User: The target is pyridoxine 5'-phosphate synthase from Hyphomicrobiales.

Target sequence: MIDDEFPRAEFNIEGYPTEDFLVLVEKHQPEQVTLVPDDPAQATSDHGWNFAAEAAFLTPIVKRLKKGGFRVSLFSDPDPAGVTAARDTGADRIELYTGPYGSYYSDPARAAKELEKLGKTADAALAAGLQVNAGHDLVVSNLPALAKRIPALAEVSIGHGLTADALEYGMAGTVGRFLKACGW

Starting minibinder: DDDDEELRRLVRRGMEEAEERLEAIFEDGEVEEFRPDIEVEEDDDDDYSVTLRFEFILNGQFIRITVRVR

Modelled complex:
Amino acid sequence: MIDDEFPRAEFNIEGYPTEDFLVLVEKHQPEQVTLVPDDPAQATSDHGWNFAAEAAFLTPIVKRLKKGGFRVSLFSDPDPAGVTAARDTGADRIELYTGPYGSYYSDPARAAKELEKLGKTADAALAAGLQVNAGHDLVVSNLPALAKRIPALAEVSIGHGLTADALEYGMAGTVGRFLKACGW
Amino acid sequence: DDDDEELRRLVRRGMEEAEERLEAIFEDGEVEEFRPDIEVEEDDDDDYSVTLRFEFILNGQFIRITVRVR
Repeated sequence: MIDDEFPRAEFNIEGYPTEDFLVLVEKHQPEQVTLVPDDPAQATSDHGWNFAAEAAFLTPIVKRLKKGGFRVSLFSDPDPAGVTAARDTGADRIELYTGPYGSYYSDPARAAKELEKLGKTADAALAAGLQVNAGHDLVVSNLPALAKRIPALAEVSIGHGLTADALEYGMAGTVGRFLKACGW
Repeated sequence: DDDDEELRRLVRRGMEEAEERLEAIFEDGEVEEFRPDIEVEEDDDDDYSVTLRFEFILNGQFIRITVRVR
């Protein structure tokens, strides 16, 4: 099943679920909401929710968003044991944190261990009826092995990792266009 | 060169699709530390998709918005 056929542009709003955040989501109507566990004043976390400890907090929030018609994704560490609690919140997806996998780009043995943790977490999530996404910090060198290990990723992609200097000349112009288009 | 032109088209489309929604969100409060970024994904063997990522602080809270275009 491929989720990429609807809608033409897919909007996702990601943040810590304060009341102000939930109101923002309900006002602006994204296709997906991703909930992350960090303090709302901080940049996004380098870890997922502790689902066993935080299900009571998350469940009414997920229920509210699901009643509003949103697809709900929860940020998850590579930890198969937490998957049942994540499913029980009523969420539609988990998004796997791939930071550790990516950080071992020059250490194949450690990258393989992290890849297997991701794979087992995905296997458990799919068996529990959750869809699985992977993080957006993946690059050309590490995405193919992930896609092979988890062929049921809701989206299968081989990213270019476009922070490259060659795109930076066009990217500088493109960033200026983003700022201008956004009223900056 | 052809890949560059296709990527520019997808980025432009993504910006056009995102503009009204982002402008509406930016009217809800004070926006700080705005950082746009681009991620390219190659689906299967012949299609690209582009994800535009916009990170910012809105009224003291960190928000990330992604817009995927194919």

Model: All structures and binding effects discussed here are model predictions, not experimental measurements.

User: The first mutant is I25W/E41K/R68M. The binder's helical I25 rests on target H28, and its strand residue E41 on target S157. Binder R68, in the third strand, pairs backbones with target E10 and forms a salt bridge with target E155. What happens?

Model: Predicted binding is far weaker, and the starting design remains the incumbent. The model cannot place this mutant reliably on the target, so there are no new contacts to interpret and no way to apportion blame among the mutations.

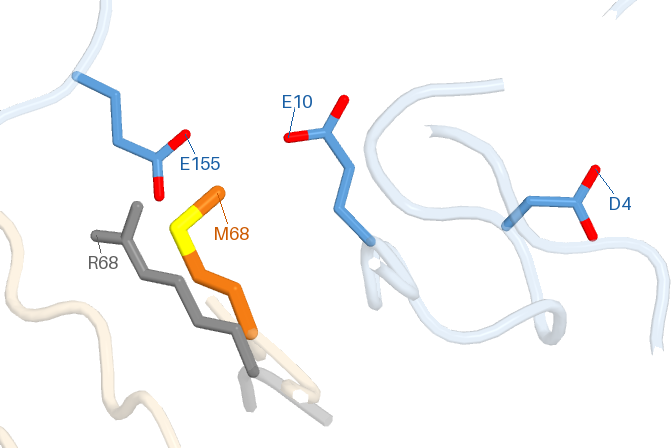
R68M near target D4, E10 and E155, with the old side chain gray, the new one orange and target residues blue. The close-ups each come from a single predicted structure, whose polar contacts are dashed; the text counts only contacts that most of the models share.

User: What about R13F? Binder R13 sits in the helix and has no consistent contact with the target.

Model: Predicted affinity rises, and R13F becomes the incumbent. The new ring lies against target P7 and R8, the binder shifts, and its R70 gains a backbone hydrogen bond with target R8. Aromatic rings stack well on proline, so F13 probably anchors this end of the interface and helps extend the strand pairing.

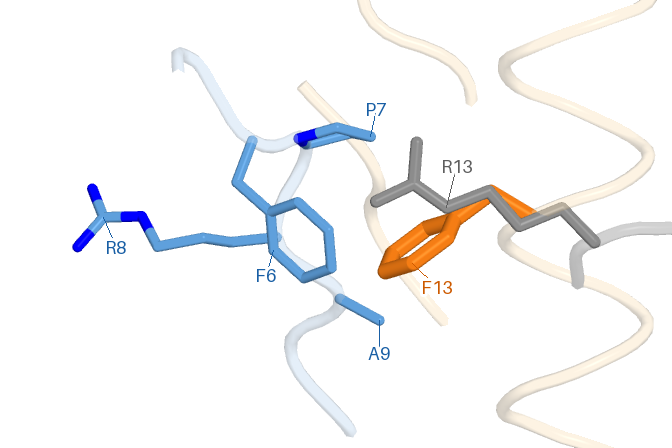
R13F beside target F6, P7, R8 and A9.

User: Next is R21N/F34Y/E55N, on top of R13F. Helical binder R21 lies on target F11, hydrogen-bonds to the backbone of target Q29 and forms a salt bridge with target E31. Binder F34, in a loop, and E55, in the second strand, make no lasting contact in the incumbent.

Model: The calculation strongly disfavors this mutant, so it is dropped. Binder N21 still meets target F11 but loses both polar links. In a shifted pose, binder Y34 and P36 reach target W184 and L179, respectively, while binder N55 stays unengaged. Losing arginine's reach and charge is a plausible cause, though that mutation is not tested alone.

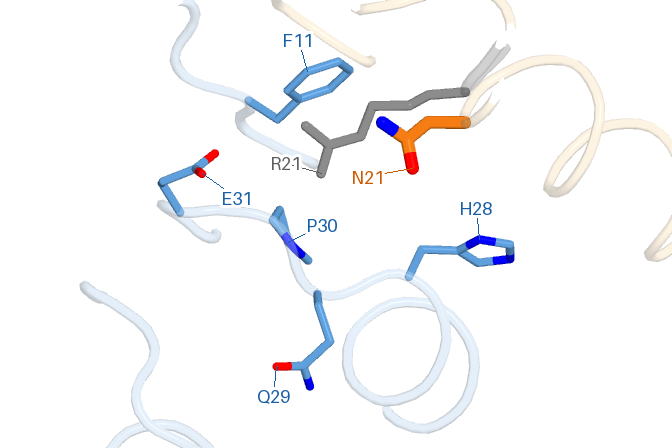
R21N with target F11, H28, Q29, P30 and E31.

User: How does I65N fare? Binder I65, in the third strand, sits against target I13.

Model: It ranks lower than the incumbent and is set aside. Binder N65 gives up that hydrophobic contact and hydrogen-bonds to the backbone of target N12. The new bond probably does not repay the cost of putting a polar amide into nonpolar surroundings.

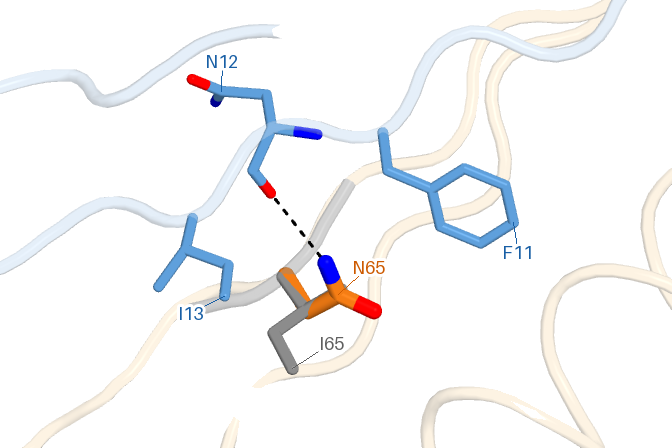
I65N next to target F11, N12 and I13.

User: Consider R64F/T66H/V69D, all in the binder's third strand. R64 pairs backbones and forms a salt bridge with target E14, and hydrogen-bonds to target H136. Binder T66 makes backbone and side-chain hydrogen bonds with target N12, while binder V69 grazes target P7, R8 and A9.

Model: Predicted affinity falls sharply, leaving the incumbent in place. Binder F64 and H66 keep their backbone pairing, but the salt bridge and side-chain hydrogen bonds vanish. Binder H66 now touches target H136, and binder D69 touches target F6. The pose moves, detaching binder F13 from target P7 and R8 and breaking binder R70's backbone bond. These combined losses suggest that the central backbone pairing is not enough, without singling out one mutation.

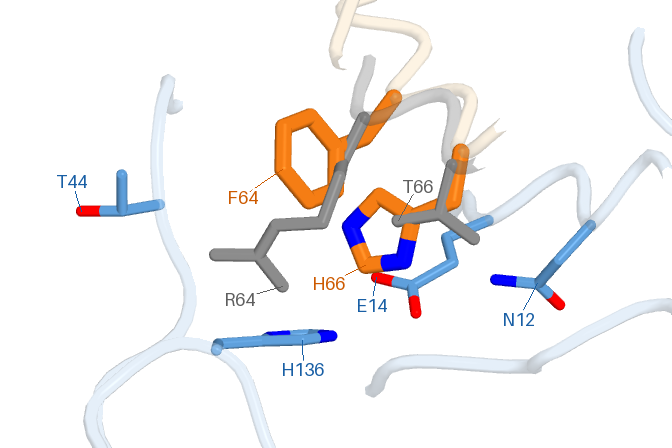
R64F and T66H with target N12, E14, T44 and H136.

User: And I25N alone? In the incumbent, binder I25 nestles against target L24 and H28.

Model: This mutation is predicted to be severely damaging and is not kept. Binder N25 retains target H28 but loses target L24. As the pose shifts, binder L10 meets target P7 and binder I63 meets target L24, but binder D28 loses its packing on target K27 and its hydrogen bond to target H28. A nonpolar side chain at position 25 likely helps seat the binder's helix against the target's.

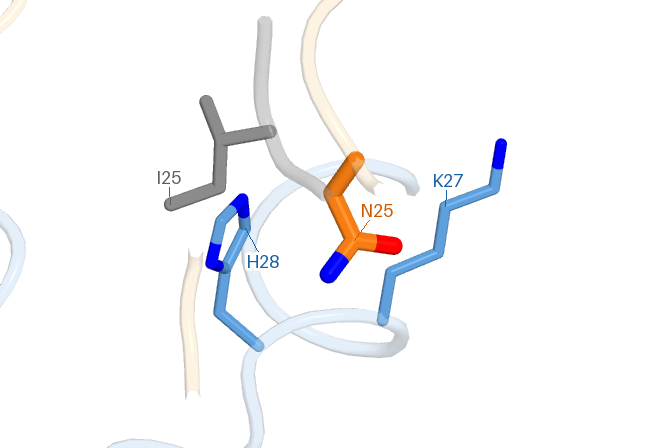
I25N near target K27 and H28, with the old binder superimposed on the new pose.

User: What does V11I do? Binder V11 is a helix residue with no regular target contact.

Model: Predicted binding is essentially unchanged, and the incumbent stays. Binder I11 only brushes target L179, and elsewhere binder E41 settles on target S157. An extra methylene at the margin presumably buries too little surface to matter.

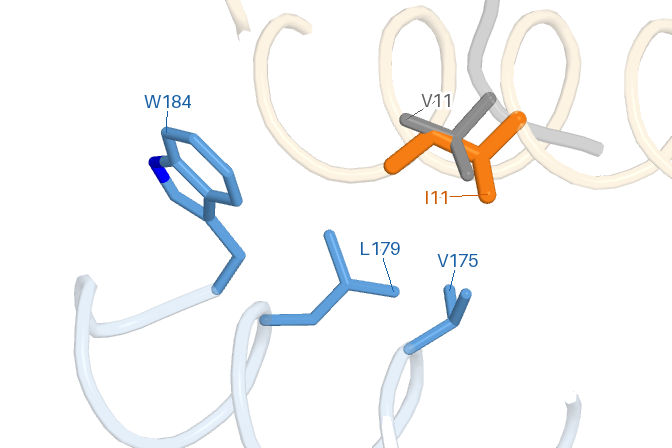
V11I near target V175, L179 and W184.

User: Binder E32, in a loop, also lacks a steady partner on the target. What about E32D?

Model: It ranks level with the incumbent and is not adopted. Binder D32 is just as unengaged, although binder I38 picks up target M171. Shortening an acidic side chain outside the interface would be expected to change little.

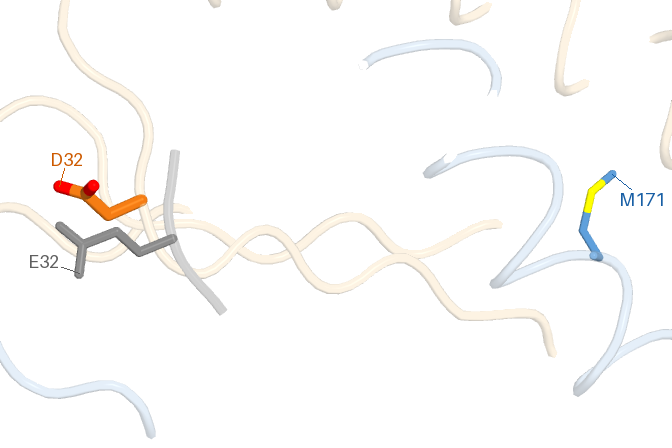
E32D with target M171.

User: Now take R9I/F13S/A24W, all in the binder's helix. R9 skims target P7, binder F13 lies on target P7 and R8, and binder A24 just reaches target H28.

Model: Predicted binding is weaker, so the incumbent holds. Binder I9 still only skims target P7, binder S13 keeps target P7 but loses target R8, and binder W24 leans on target K27 and H28. The pose shifts, bringing binder V69 onto target P7 and A9 while binder A18 leaves target F11. Given the earlier gain from R13F, removing that ring is a likely contributor, but the other mutations may share responsibility.

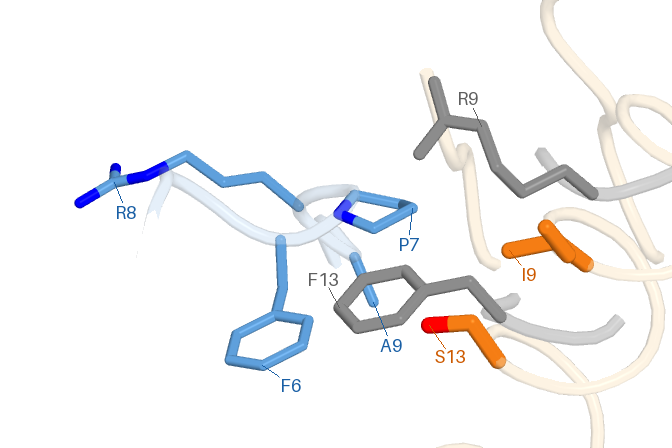
F13S and R9I alongside target F6, P7, R8 and A9.

User: How about L22V? Binder L22, also helical, has no persistent target contact.

Model: The calculation is indifferent to it, and the incumbent is retained. Binder V22 makes glancing contact with target F11, while binder I65 loses target I13. Both leucine and valine are nonpolar, and neither appears to carry much of the interface from here.

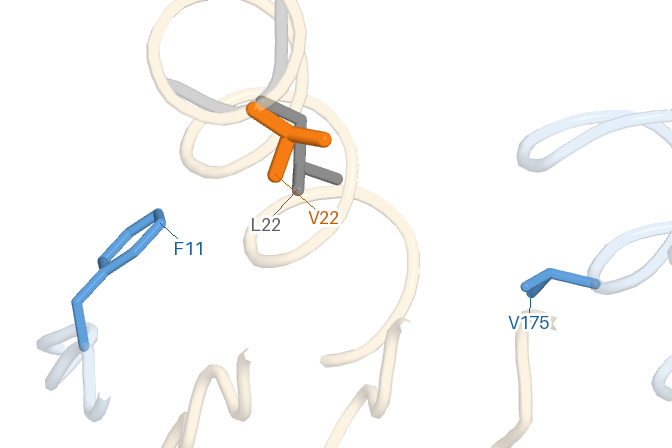
L22V near target F11 and V175.

User: What comes of D37E? Binder D37, in the first strand, lightly touches the target stretch from H160 to T163.

Model: Predicted affinity holds about steady, so D37 stays. The longer binder E37 rests on target G161, binder E19 and L22 reach target M171, and binder P36 reaches target A164. The added contacts do not explain the flat outcome.

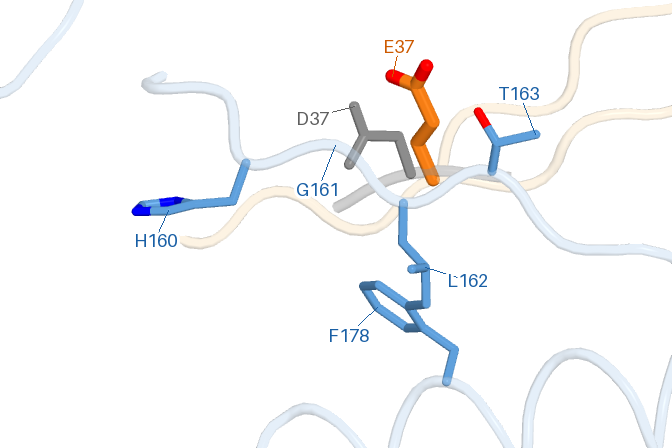
D37E with target H160, G161, L162, T163 and F178.

User: Next comes E41L/I65A/R68K. Binder E41 grazes target V156, and binder I65 rests on target I13. Binder R68 pairs backbones with target E10, hydrogen-bonds to the backbone of target A154 and forms a salt bridge with target E155.

Model: This combination is predicted to be advantageous and, added to R13F, becomes the incumbent. Binder L41 packs against target I158, and binder A65 against target F11. Binder K68 keeps the backbone pairing and still touches target E155, but loses the salt bridge and the bond to target A154. Elsewhere, binder L10 gains target P7 and binder I25 gains target F11, while binder A18 leaves target F11 and binder E39 loses a hydrogen bond to target S157.

Better nonpolar packing may outweigh the lost polar links, though no single mutation can be credited. The result also suggests that asparagine's trouble at binder position 65 is polarity more than size.

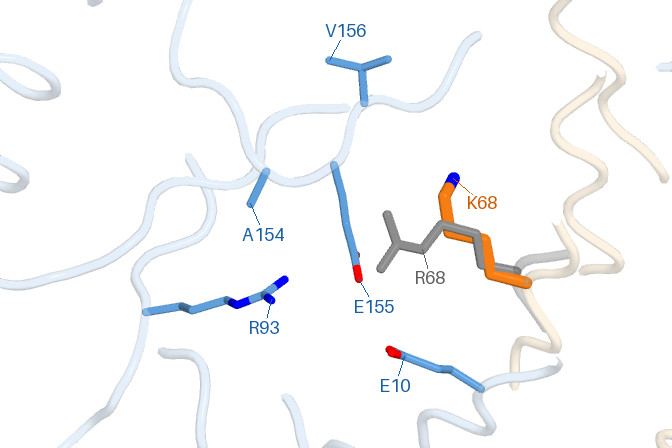
R68K with target E10, R93, A154, E155 and V156.

User: What about R8A/R12F/E39L on that background? Helical binder R8 and R12 have no stable target contacts. Binder E39, in the first strand, lies along target S157 and I158 and hydrogen-bonds to the latter's backbone.

Model: The mutant ranks lower and is discarded. Binder A8 and F12 remain unengaged, while binder L39 contacts target I158, G159 and H160 without the hydrogen bond. Leucine may be a poor match for polar backbone groups here, but removing the arginines also changes the binder's charge and surface, so the cause is unresolved.

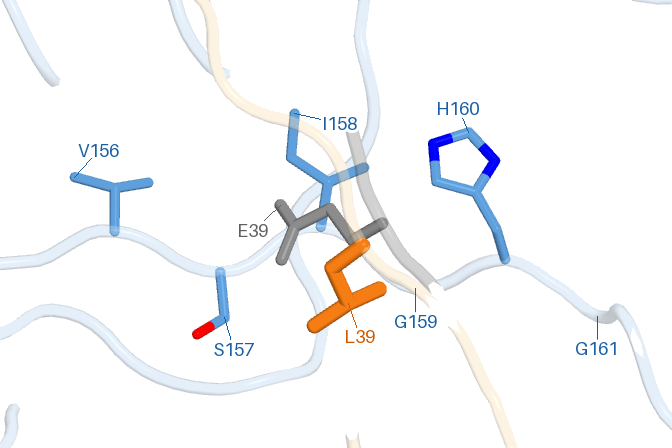
E39L along the target stretch from V156 to G161.

User: And A24P? Binder A24, in the helix, has only marginal contact with target H28.

Model: It is predicted to be tolerated, with no clear gain, so the incumbent keeps A24. Binder P24 sits against target H28, binder L22 gains target F11, and binder F54 gains target F178. Proline usually strains a helix, and the added packing may offset that cost.

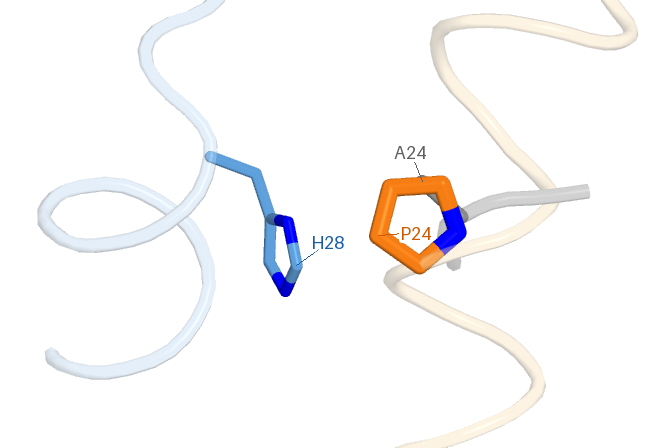
A24P beside target H28.

User: What happens with E39S, given binder E39's packing on target S157 and I158 and its hydrogen bond to the I158 backbone?

Model: Predicted binding is about the same, and E39 is retained. Binder S39 touches only target I158 and lacks the hydrogen bond, but binder R53 now bonds to that backbone. Binder F34 gains target W184, while binder L10 and M15 lose target P7 and V175, respectively. Glutamate therefore seems dispensable, and losing its bond is unlikely by itself to explain the decline with R8A/R12F/E39L.

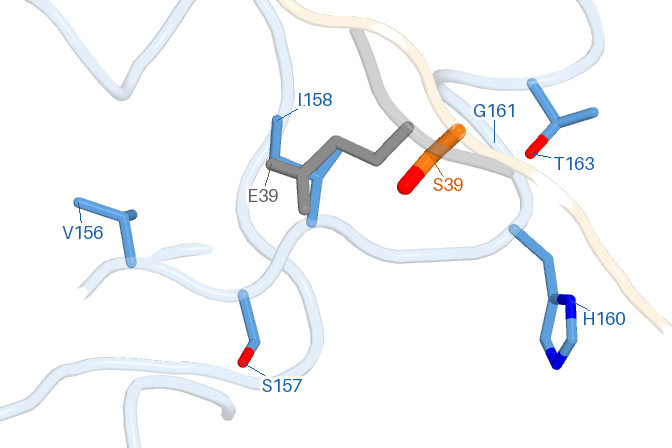
E39S with target V156, S157, I158, H160, G161 and T163.

User: Which design is best overall?

Model: R13F/E41L/I65A/R68K, which ranks higher than the start and has a confidently predicted interface.

Its sequence is: DDDDEELRRLVRFGMEEAEERLEAIFEDGEVEEFRPDIEVLEDDDDDYSVTLRFEFILNGQFIRATVKVR

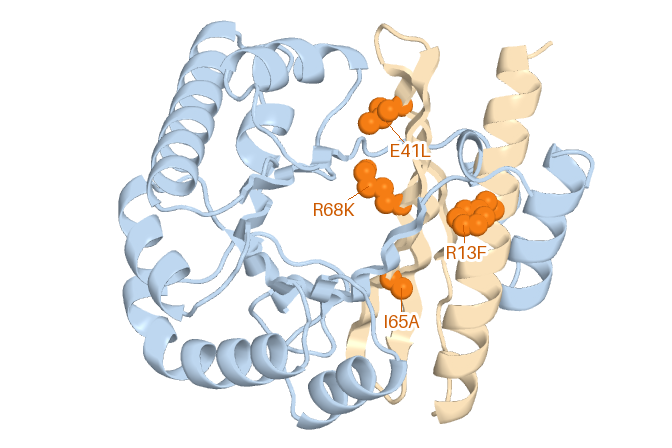
The final complex, with the target pale blue, the binder pale orange and the side chains that differ from the start as orange spheres.

User: So what does this target want from a binder?

Model: The predictions favor an extended strand pairing, with binder R64, T66, K68 and R70 bonded to the backbones of target E14, N12, E10 and R8. Binder Q61, F62 and I63 continue the interface onto target T18, P40 and F21.

Single mutations give the clearest support for an aromatic ring at binder position 13, against target P7 and R8, and for nonpolar side chains at binder 25, against target L24 and H28, and binder 65, near target F11 and I13. Leucine at binder 41, alanine at 65 and lysine at 68 are favored as a set. Binder R21, R64 and T66 seem worth keeping for their polar links to target E31, E14 and N12, though that evidence comes from combined mutations.

The calculations argue against asparagine at binder 25 or 65, and against combinations that strip away those polar links or the ring at 13. The single mutations at binder 11, 22, 24, 32, 37 and 39 make little predicted difference, even when they add contacts.